# Mutating a minibinder against an Elysia death domain-containing protein

The target was a death domain-containing protein from Elysia.

Target sequence: MSDYQSQEFRAMVVKTAGKIEPDDLKNLKSLCKDCIGQRDLSKITSAIELFDEIEKKKKLNPNDVSFLIYLLEIGCKNGPMLLPDVQLYRNKWSSAQGLSEEKRQIAQYISNNLGRCWKNALRFTGLPDEQIDILVEDNPGKTQESIYKGFCKCFSDPTINASVENVLEALEKAGMKKLADEIKKCHYN

Starting binder sequence: DDDDDEEVEALFREFVAARERVRNGDGEALEILRSLFNFRQWQRLQFRYMMLQLRRARRARRRRQ

Predicted complex (target, then binder):
């Protein structure tokens, strides 16, 4: 991940937090009860503190802002006014990677829904074991990021050049038929 | 399994309708979204919605070409 992406991510989070009305904080904290313990929640008095905490809990990172979008859309009265800043960040960095938006959405969804079998799913897609090892080494303790980057590599690397069909077959071989079927319904219909 | 698919489709239609109302400034629709969905449900519905929008945009571009 580039230093520029990290800087723009931080700037987006700070800007977004500054626009959140104090009256919405109660609803935002309530939406975070599943990932932030009540003791830590009771200490949070601002949106920026809340966003820092969800980042520590791995619900927010530069490559996955979906939980932040959820919080803004569901927890804030002015959510529609806040979402463009987050979406602009996401779109800028998604487009810069040269991967189609459909494939990025699929990779992101897989990364949020794939469990222990993720290495096998990548192997069945065609990613060599040494590349999987590099993903783990580059993203220590960040399995979701390893999965996301792995499938993005499968889609974009010309020596692999995986199709969506190849990925769905790999998910099935890895024991994730329900996930594969769900993606298939969304992609082809 | 079939009942689950029907419930998901009904929930998806409700999700899309409520989002359109929120985009148009309807605060009551915001409360509906908040009461009906946890994050996992939202994430599944959001993925389906994004894929639908991408297909629609592709079809619209093909018609103009």
């Amino acid at each position: 991940m580039s230093d520029y992406q990290s800087q723009e991510f931080r700037a987006m989070v700070v800007k977004t937090a500054g626009k959140i009305e104090p009256d919405d904080l109660k609803n935002l904290k309530s939406l975070c009860k599943d990932c932030i313990g009540q003791r830590d929640l009771s200490k949070i008095t601002s949106a920026i503190e809340l966003f820092d905490e969800i980042e520590k809990k791995k619900k927010l990172n530069p490559n996955d802002v979906s939980f932040l979008i959820y919080l803004l859309e569901i927890g804030c009265k002015n959510g529609p006014m806040l979402l463009p800043d987050v979406q602009l960040y996401r779109n800028k960095w998604s487009s810069a990677q040269g991967l189609s938006e459909e494939k990025r959405q699929i990779a992101q969804y897989i990364s949020n829904n794939l469990g222990r079998c993720w290495k096998n799913a990548l192997r069945f897609t065609g990613l060599p074991d040494e590349q999987i090892d590099i993903l783990v080494e580059d993203n220590p303790g960040k399995t979701q990021e390893s999965i996301y980057k792995g499938f993005c590599k499968c889609f974009s690397d010309p020596t692999i050049n995986a199709s969506v069909e190849n990925v769905l077959e790999a998910l099935e071989k890895a024991g994730m038929k329900k996930l594969a079927d769900e993606i298939k319904k969304c992609h082809y219909n | 399994d079939d009942d689950d698919d029907e419930e998901v489709e009904a929930l998806f239609r409700e999700f899309v309708a409520a989002r359109e109302r929120v985009r148009n400034g309807d605060g009551e629709a915001l409360e509906i979204l908040r009461s009906l969905f946890n994050f996992r449900q939202w994430q599944r519905l959001q993925f389906r919605y994004m894929m639908l929008q991408l297909r629609r945009a592709r079809r619209a571009r093909r018609r103009r070409q």

All structures and effects on binding described here were computed, and none has been tested by experiment.

## Step 1: Leu54Ile

In the Leu54Ile variant, predicted recognition of the target was intact. Leu54, in the binder's third helix, lay against target Glu101 and Glu102, and isoleucine did the same. Either hydrophobic side chain could presumably cover the carbon stems of these glutamates. The starting design was retained.

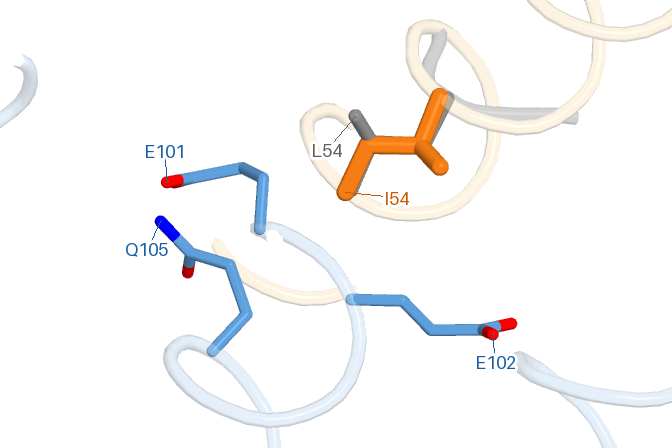
Leu54Ile beside target Glu101, Glu102 and Gln105, with the old side chain gray, the new one orange and target residues blue. These views use one predicted model apiece and draw its polar contacts as dashes; the text follows the consensus of the predictions, so the two can differ.

## Step 2: Leu33Val + Phe39Leu + Arg44Ala

The Leu33Val + Phe39Leu + Arg44Ala form was predicted to grip the target less tightly. In the binder's second helix, Val33 still reached target Ile74. In the third, Leu39 kept the phenylalanine's contacts with target Phe67 and Tyr70 but lost Ser66, while Ala44 gave up a salt bridge to target Glu182. The binder also shifted position, making blame hard to assign. All three mutations were dropped.

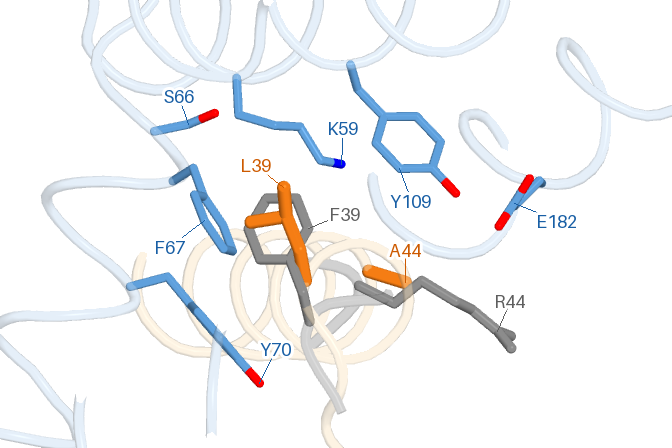
Phe39Leu and Arg44Ala with target Ser66, Phe67, Tyr70, Tyr109 and Glu182.

## Step 3: Asn38Leu + Phe39Tyr + Phe47Glu

The sequence containing Asn38Leu + Phe39Tyr + Phe47Glu was predicted to bind far more loosely and was discarded. No reliable placement on the target emerged. Previously, binder loop residue Asn38 had grazed target Tyr70, Phe39 had met Ser66, Phe67 and Tyr70, and third-helix Phe47 had covered Gln105, Ile106, Tyr109, Ile183 and Cys186. Putting a charge into that last, largely hydrophobic patch was a plausible cause, though it was not tested alone.

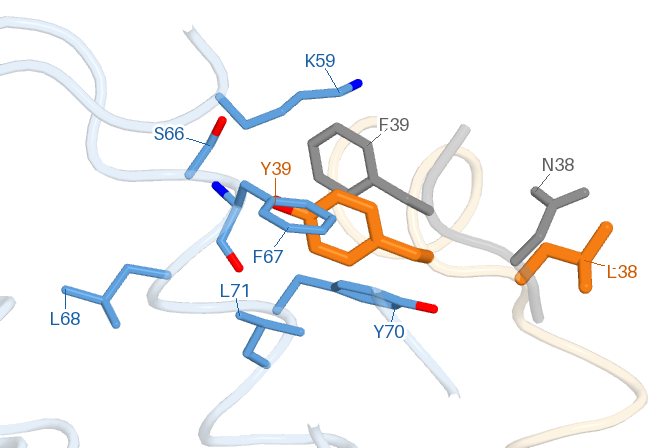
Phe39Tyr and Asn38Leu in superimposed models, near target Ser66, Phe67, Leu68, Tyr70 and Leu71.

## Step 4: Asp4Glu + Arg34Leu + Met50Ala

Introducing Asp4Glu + Arg34Leu + Met50Ala raised predicted binding greatly, giving a new best design so far. In the binder's first helix, Asp4 had lacked a steady partner, but the longer Glu4 took over Asp5's salt bridge to target Lys185. Second-helix Arg34 had touched target Asn27 and Ile74, hydrogen bonding to the latter's backbone, whereas Leu34 made a hydrophobic contact with target Leu31. Third-helix Ala50 touched target Gln105 as methionine had.

Binder Phe15 and Arg23 also engaged the target around Glu73. The gain could not be credited to any single mutation.

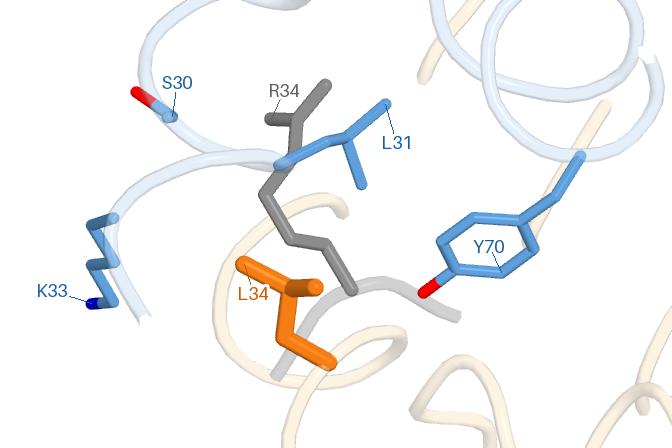
Arg34Leu in superimposed models, with target Ser30, Leu31, Lys33 and Tyr70.

## Step 5: Phe37Tyr + Arg62His

Carrying Phe37Tyr + Arg62His, the binder was expected to attach less firmly, and neither mutation was kept. Binder loop residue 37 retained its backbone hydrogen bond to target Tyr70. Late in the third helix, His62 lost the arginine's marginal contact with target Asn189, and elsewhere binder Leu30 left target Leu31. These small differences did not clearly explain the result.

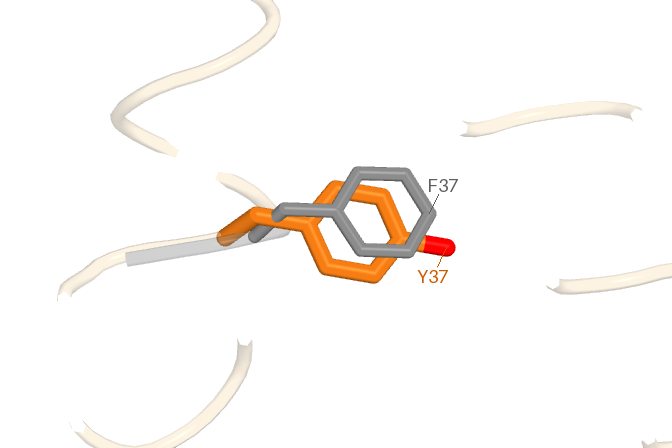
Phe37Tyr, with no target residue near enough to be drawn.

## Step 6: Asp1Ser + Leu33Val + Asn38Ser

In the Asp1Ser + Leu33Val + Asn38Ser variant, predicted recognition was far poorer, so the set was rejected. At the binder's N terminus, Ser1 lost a faint contact with target Asn189. Val33 fell out of steady contact with target Ile74, while Ser38 brushed target Tyr70 as asparagine had. Binder Glu4 and Phe15 also lost their contacts. Asn38 may have helped shape the loop before the third helix, but its role was not isolated.

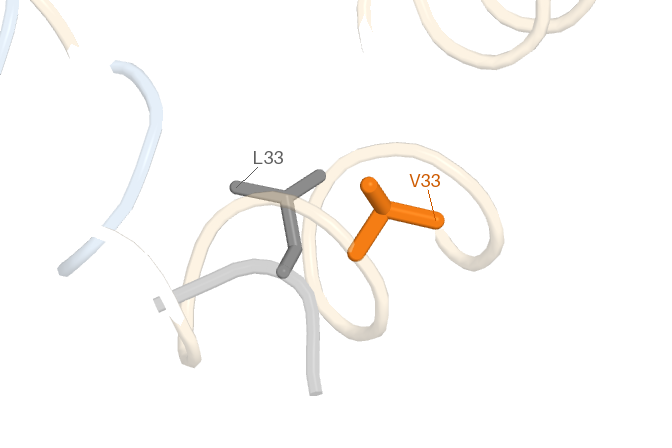
Leu33Val in superimposed models, with no target residue close enough to be drawn.

## Step 7: Arg44Gly

The Arg44Gly form was predicted to grip the target more tightly and became the best design so far. Binder Arg44 had rested against target Tyr109 and formed a salt bridge with Glu182. Glycine did neither, and binder Phe47 also lost target Ile183. The contacts did not explain the gain, but the salt bridge was evidently dispensable. Exposed ion pairs often contribute little because they compete with water.

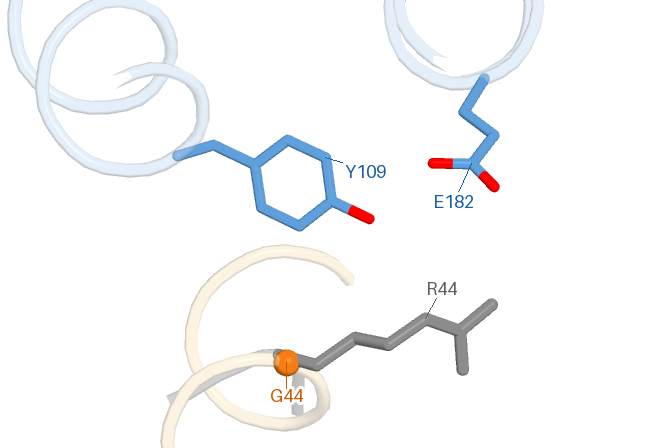
Arg44Gly beside target Tyr109 and Glu182.

## Step 8: Glu20Asp + Arg40Glu

The sequence containing Glu20Asp + Arg40Glu bound with essentially unchanged tightness in the prediction. Binder position 20, in the first helix, had no steady target partner either way. Third-helix Arg40 had hydrogen bonded to target Asn113 and the backbone of Asn112, and glutamate lost both. These bonds appeared expendable, although a new one from binder Arg23 to the backbone of target Cys76 may have compensated. The pair was not kept.

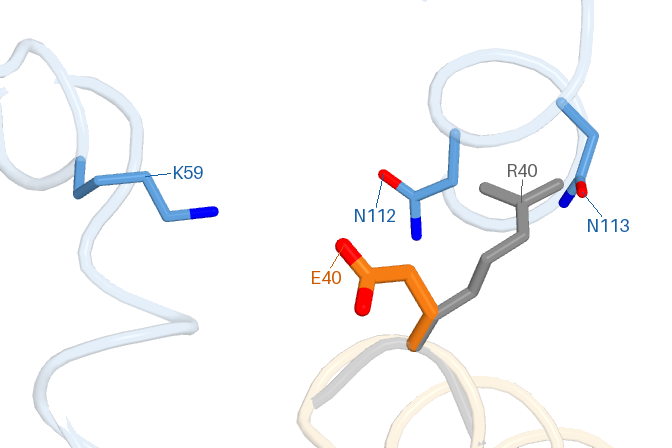
Arg40Glu with target Lys59, Asn112 and Asn113.

## Step 9: Asp1Ser + Trp42Arg

Introducing Asp1Ser + Trp42Arg sharply lowered predicted binding, and the pair was discarded. The binder could no longer be placed reliably. Its Asp1 had only skimmed target Asn189, but third-helix Trp42 had lain against target Ile69 and Tyr70. Replacing that broad aromatic ring with a flexible, charged side chain probably removed important hydrophobic packing.

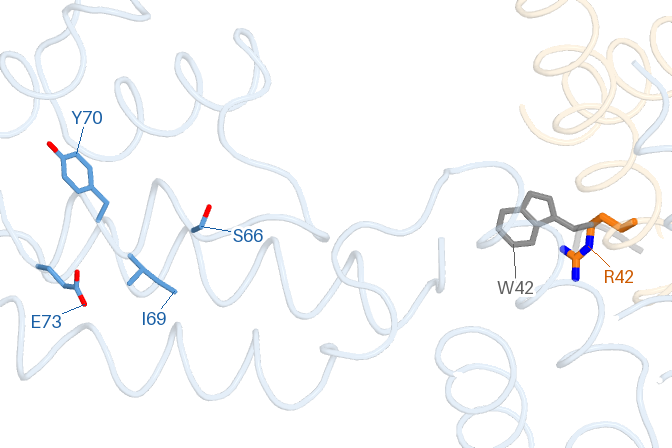
Trp42Arg with target Ser66, Ile69, Tyr70 and Glu73.

## Step 10: Asp1Ser

Carrying Asp1Ser alone, the binder was expected to attach with about equal firmness. Serine, like aspartate, only grazed target Asn189. The mutation was not kept, but it served as a control, pointing to Trp42Arg as the cause of the loss in step 9.

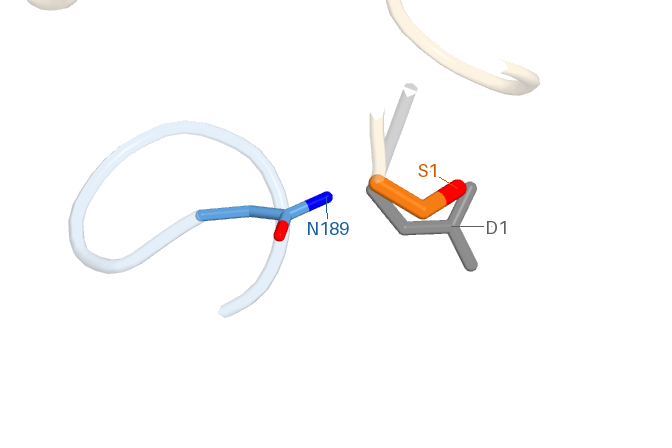
Asp1Ser beside target Asn189.

## Step 11: Ala17Glu + Leu33Val

In the Ala17Glu + Leu33Val variant, predicted recognition was better, and this became the best design so far. Binder position 17, in the first helix, made no steady target contact before or after. Val33 preserved the contact with target Ile74, and binder Val22 joined it there, perhaps fitting more closely beside the shorter side chain. However, Leu33Val had also appeared in the poorer variants of steps 2 and 6, so any benefit may have depended on the surrounding sequence or come from Glu17.

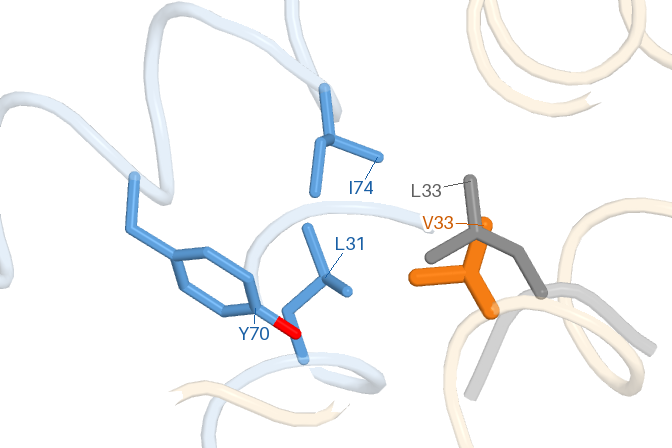
Leu33Val with target Leu31, Tyr70 and Ile74.

## Step 12: Leu54Lys

The Leu54Lys form was predicted to grip the target far less tightly and was rejected. Although lysine might seem a natural partner for target Glu101 and Glu102, it made no steady contact with either. Farther away, binder Phe37 and Phe39 lost their backbone hydrogen bonds to target Tyr70, and Val22 left target Ile74. Together with the tolerated isoleucine of step 1, this suggested that position 54 contributed through hydrophobic packing, even beside acidic residues.

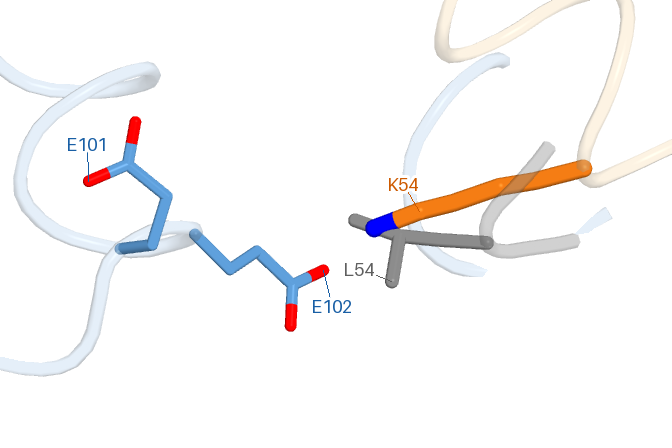
Leu54Lys beside target Glu101 and Glu102.

## Step 13: Arg19Lys + Met51Asp

The sequence containing Arg19Lys + Met51Asp bound more loosely in the prediction and was set aside. First-helix Lys19 preserved the arginine's packing and salt bridge with target Glu73. Third-helix Asp51 lost the methionine's contacts with target Ile106, Cys186 and His187. The binder shifted, and its Phe47 left target Gln105 and Ile106. Met51Asp was the likelier cause, since a short, charged side chain is poorly suited to a largely nonpolar patch.

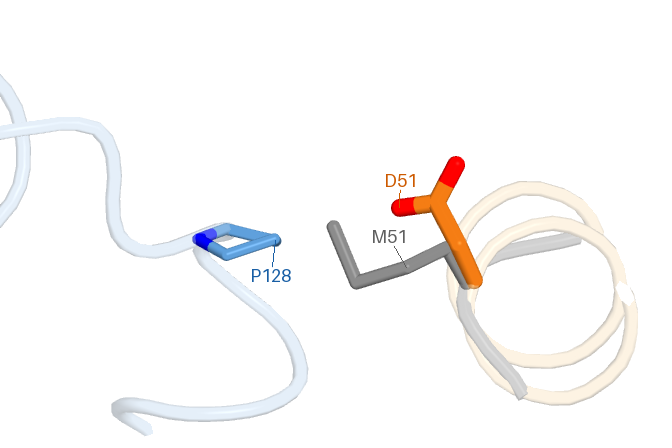
Met51Asp in superimposed models, with target Pro128.

## Step 14: Arg55Tyr

Introducing Arg55Tyr left predicted binding intact. In the binder's third helix, Arg55 had touched target Cys186 and Asn189 and hydrogen bonded to the Cys186 backbone. Tyrosine found no steady partner, suggesting that these interactions near the target's C terminus added little. Arginine was retained.

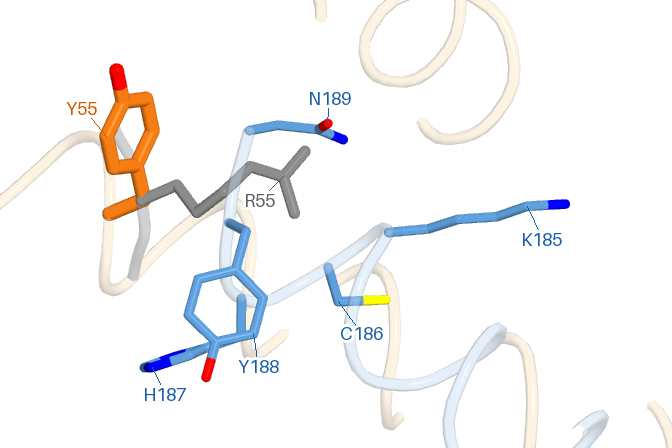
Arg55Tyr beside target Lys185, Cys186, His187, Tyr188 and Asn189.

## Step 15: Ala50Ser + Arg62His

Carrying Ala50Ser + Arg62His, the binder was expected to attach about as firmly, and the pair was not adopted. Ser50 touched target Gln105 as alanine had, while binder position 62 had no steady partner either way. Added hydrogen bonds from other binder arginines to target Asn113 and Asn189 brought no net gain. The tolerance of His62 here made Phe37Tyr the stronger suspect in step 5.

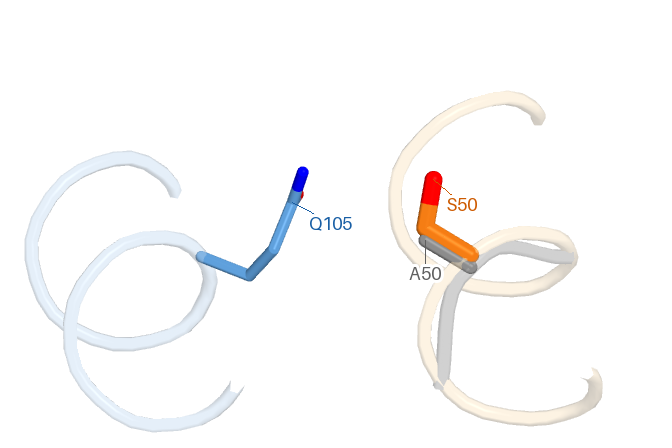
Ala50Ser beside target Gln105.

## Step 16: Leu30Ile + Arg40Glu + Arg62Lys

In the Leu30Ile + Arg40Glu + Arg62Lys variant, predicted recognition was intact. Second-helix Ile30 kept the leucine's contacts with target Asn27 and Leu31 and added Ser30, consistent with their similar size and chemistry. Binder Glu40 exchanged a hydrogen bond to the target Asn112 backbone for a glancing contact with Lys59, and Lys62, like arginine, had no steady partner. The best design so far stayed unchanged.

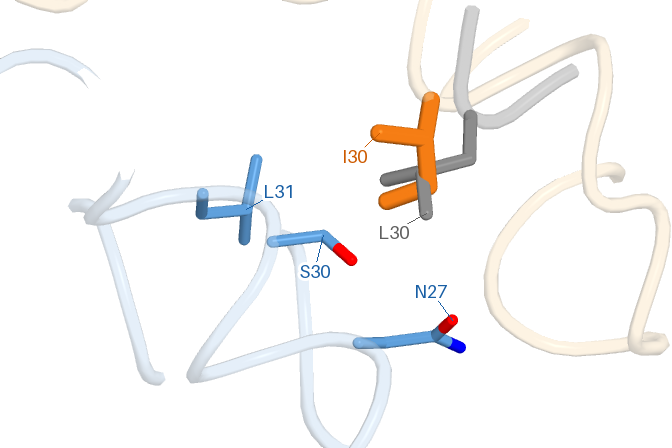
Leu30Ile with target Asn27, Ser30 and Leu31.

## Step 17: Val33Ala + Phe37Tyr + Arg62Lys

The Val33Ala + Phe37Tyr + Arg62Lys form was predicted to grip less tightly and was dropped. Binder Ala33 was apparently too short to reach target Ile74, and binder Val22 lost that contact too. Tyr37 kept the backbone bond to target Tyr70, and Lys62 stayed clear of the target. Thinner packing around Ile74 offered one explanation, but Phe37Tyr, also present in step 5, could have contributed.

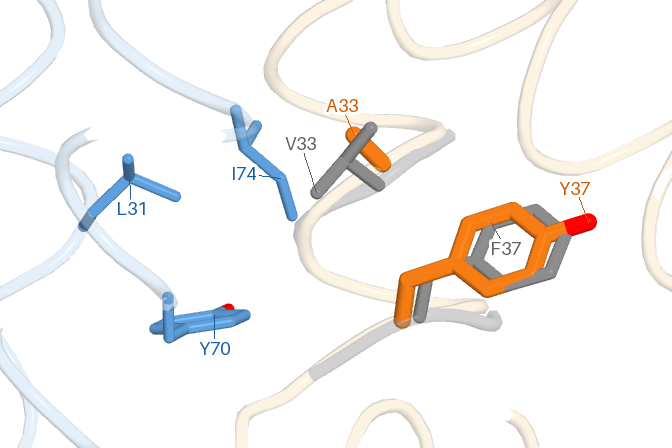
Phe37Tyr and Val33Ala with target Leu31, Tyr70 and Ile74.

## Step 18: Phe39Leu

The sequence containing Phe39Leu was predicted to bind far more loosely and was rejected. Leucine still touched target Phe67 and Tyr70, but lost Ser66 and the backbone hydrogen bond to Tyr70. Binder Val22 also left target Ile74. Hydrophobicity alone seemed insufficient here, probably because the larger, flat ring fitted the aromatic target residues better. This mutation may also have contributed to the loss in step 2.

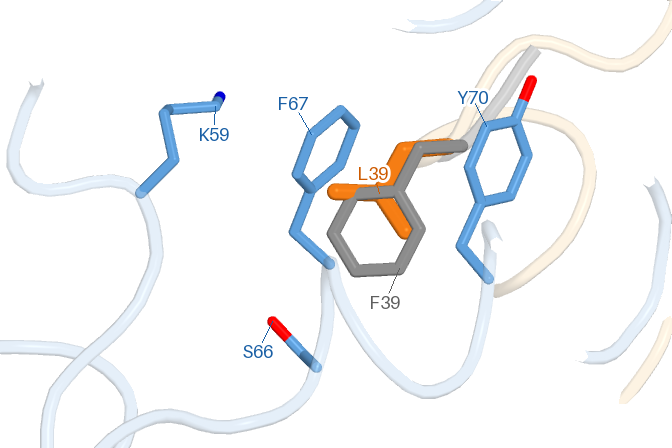
Phe39Leu with target Lys59, Ser66, Phe67 and Tyr70.

## The final design and what the target wanted

The best design overall came from step 11 and carried Asp4Glu + Ala17Glu + Leu33Val + Arg34Leu + Arg44Gly + Met50Ala. It was predicted to bind far better than the starting design, with a confidently modeled interface.

Final binder sequence: DDDEDEEVEALFREFVEARERVRNGDGEALEIVLSLFNFRQWQGLQFRYAMLQLRRARRARRRRQ

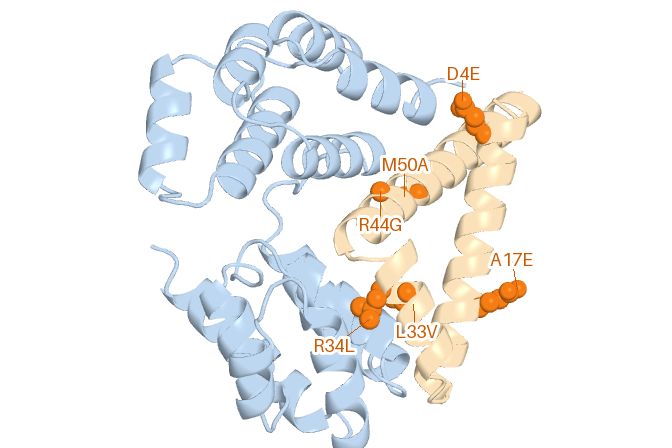
The whole final complex, with the target pale blue, the binder pale orange and side chains that differ from the start shown as orange spheres.

The predictions favored hydrophobic coverage of two target regions. In the first, spanning target Ser66 to Ile74, they favored aromatic Phe39 and Trp42 on the binder, with Phe15, Val22 and Val33 around target Ile74. Binder Leu30 and Leu34 extended this surface to target Leu31, and a basic residue at position 19 paired with target Glu73.

In the second region, they favored binder Phe47 and Met51 over target Ile106 and Cys186, and leucine or isoleucine at position 54 against target Glu101 and Glu102. Small side chains sufficed at binder position 50, and glycine was preferred to arginine at 44, while positions 1, 40, 55 and 62 tolerated the replacements in at least some variants.

The predictions argued most clearly against leucine at binder position 39, arginine at 42 and lysine at 54. With less certainty, because the mutations came in groups, they disfavored acidic residues at 47 and 51, alanine at 33, tyrosine at 37 and replacing Asn38. Overall, they favored preserving well-fitted nonpolar packing over collecting salt bridges and hydrogen bonds at its edges.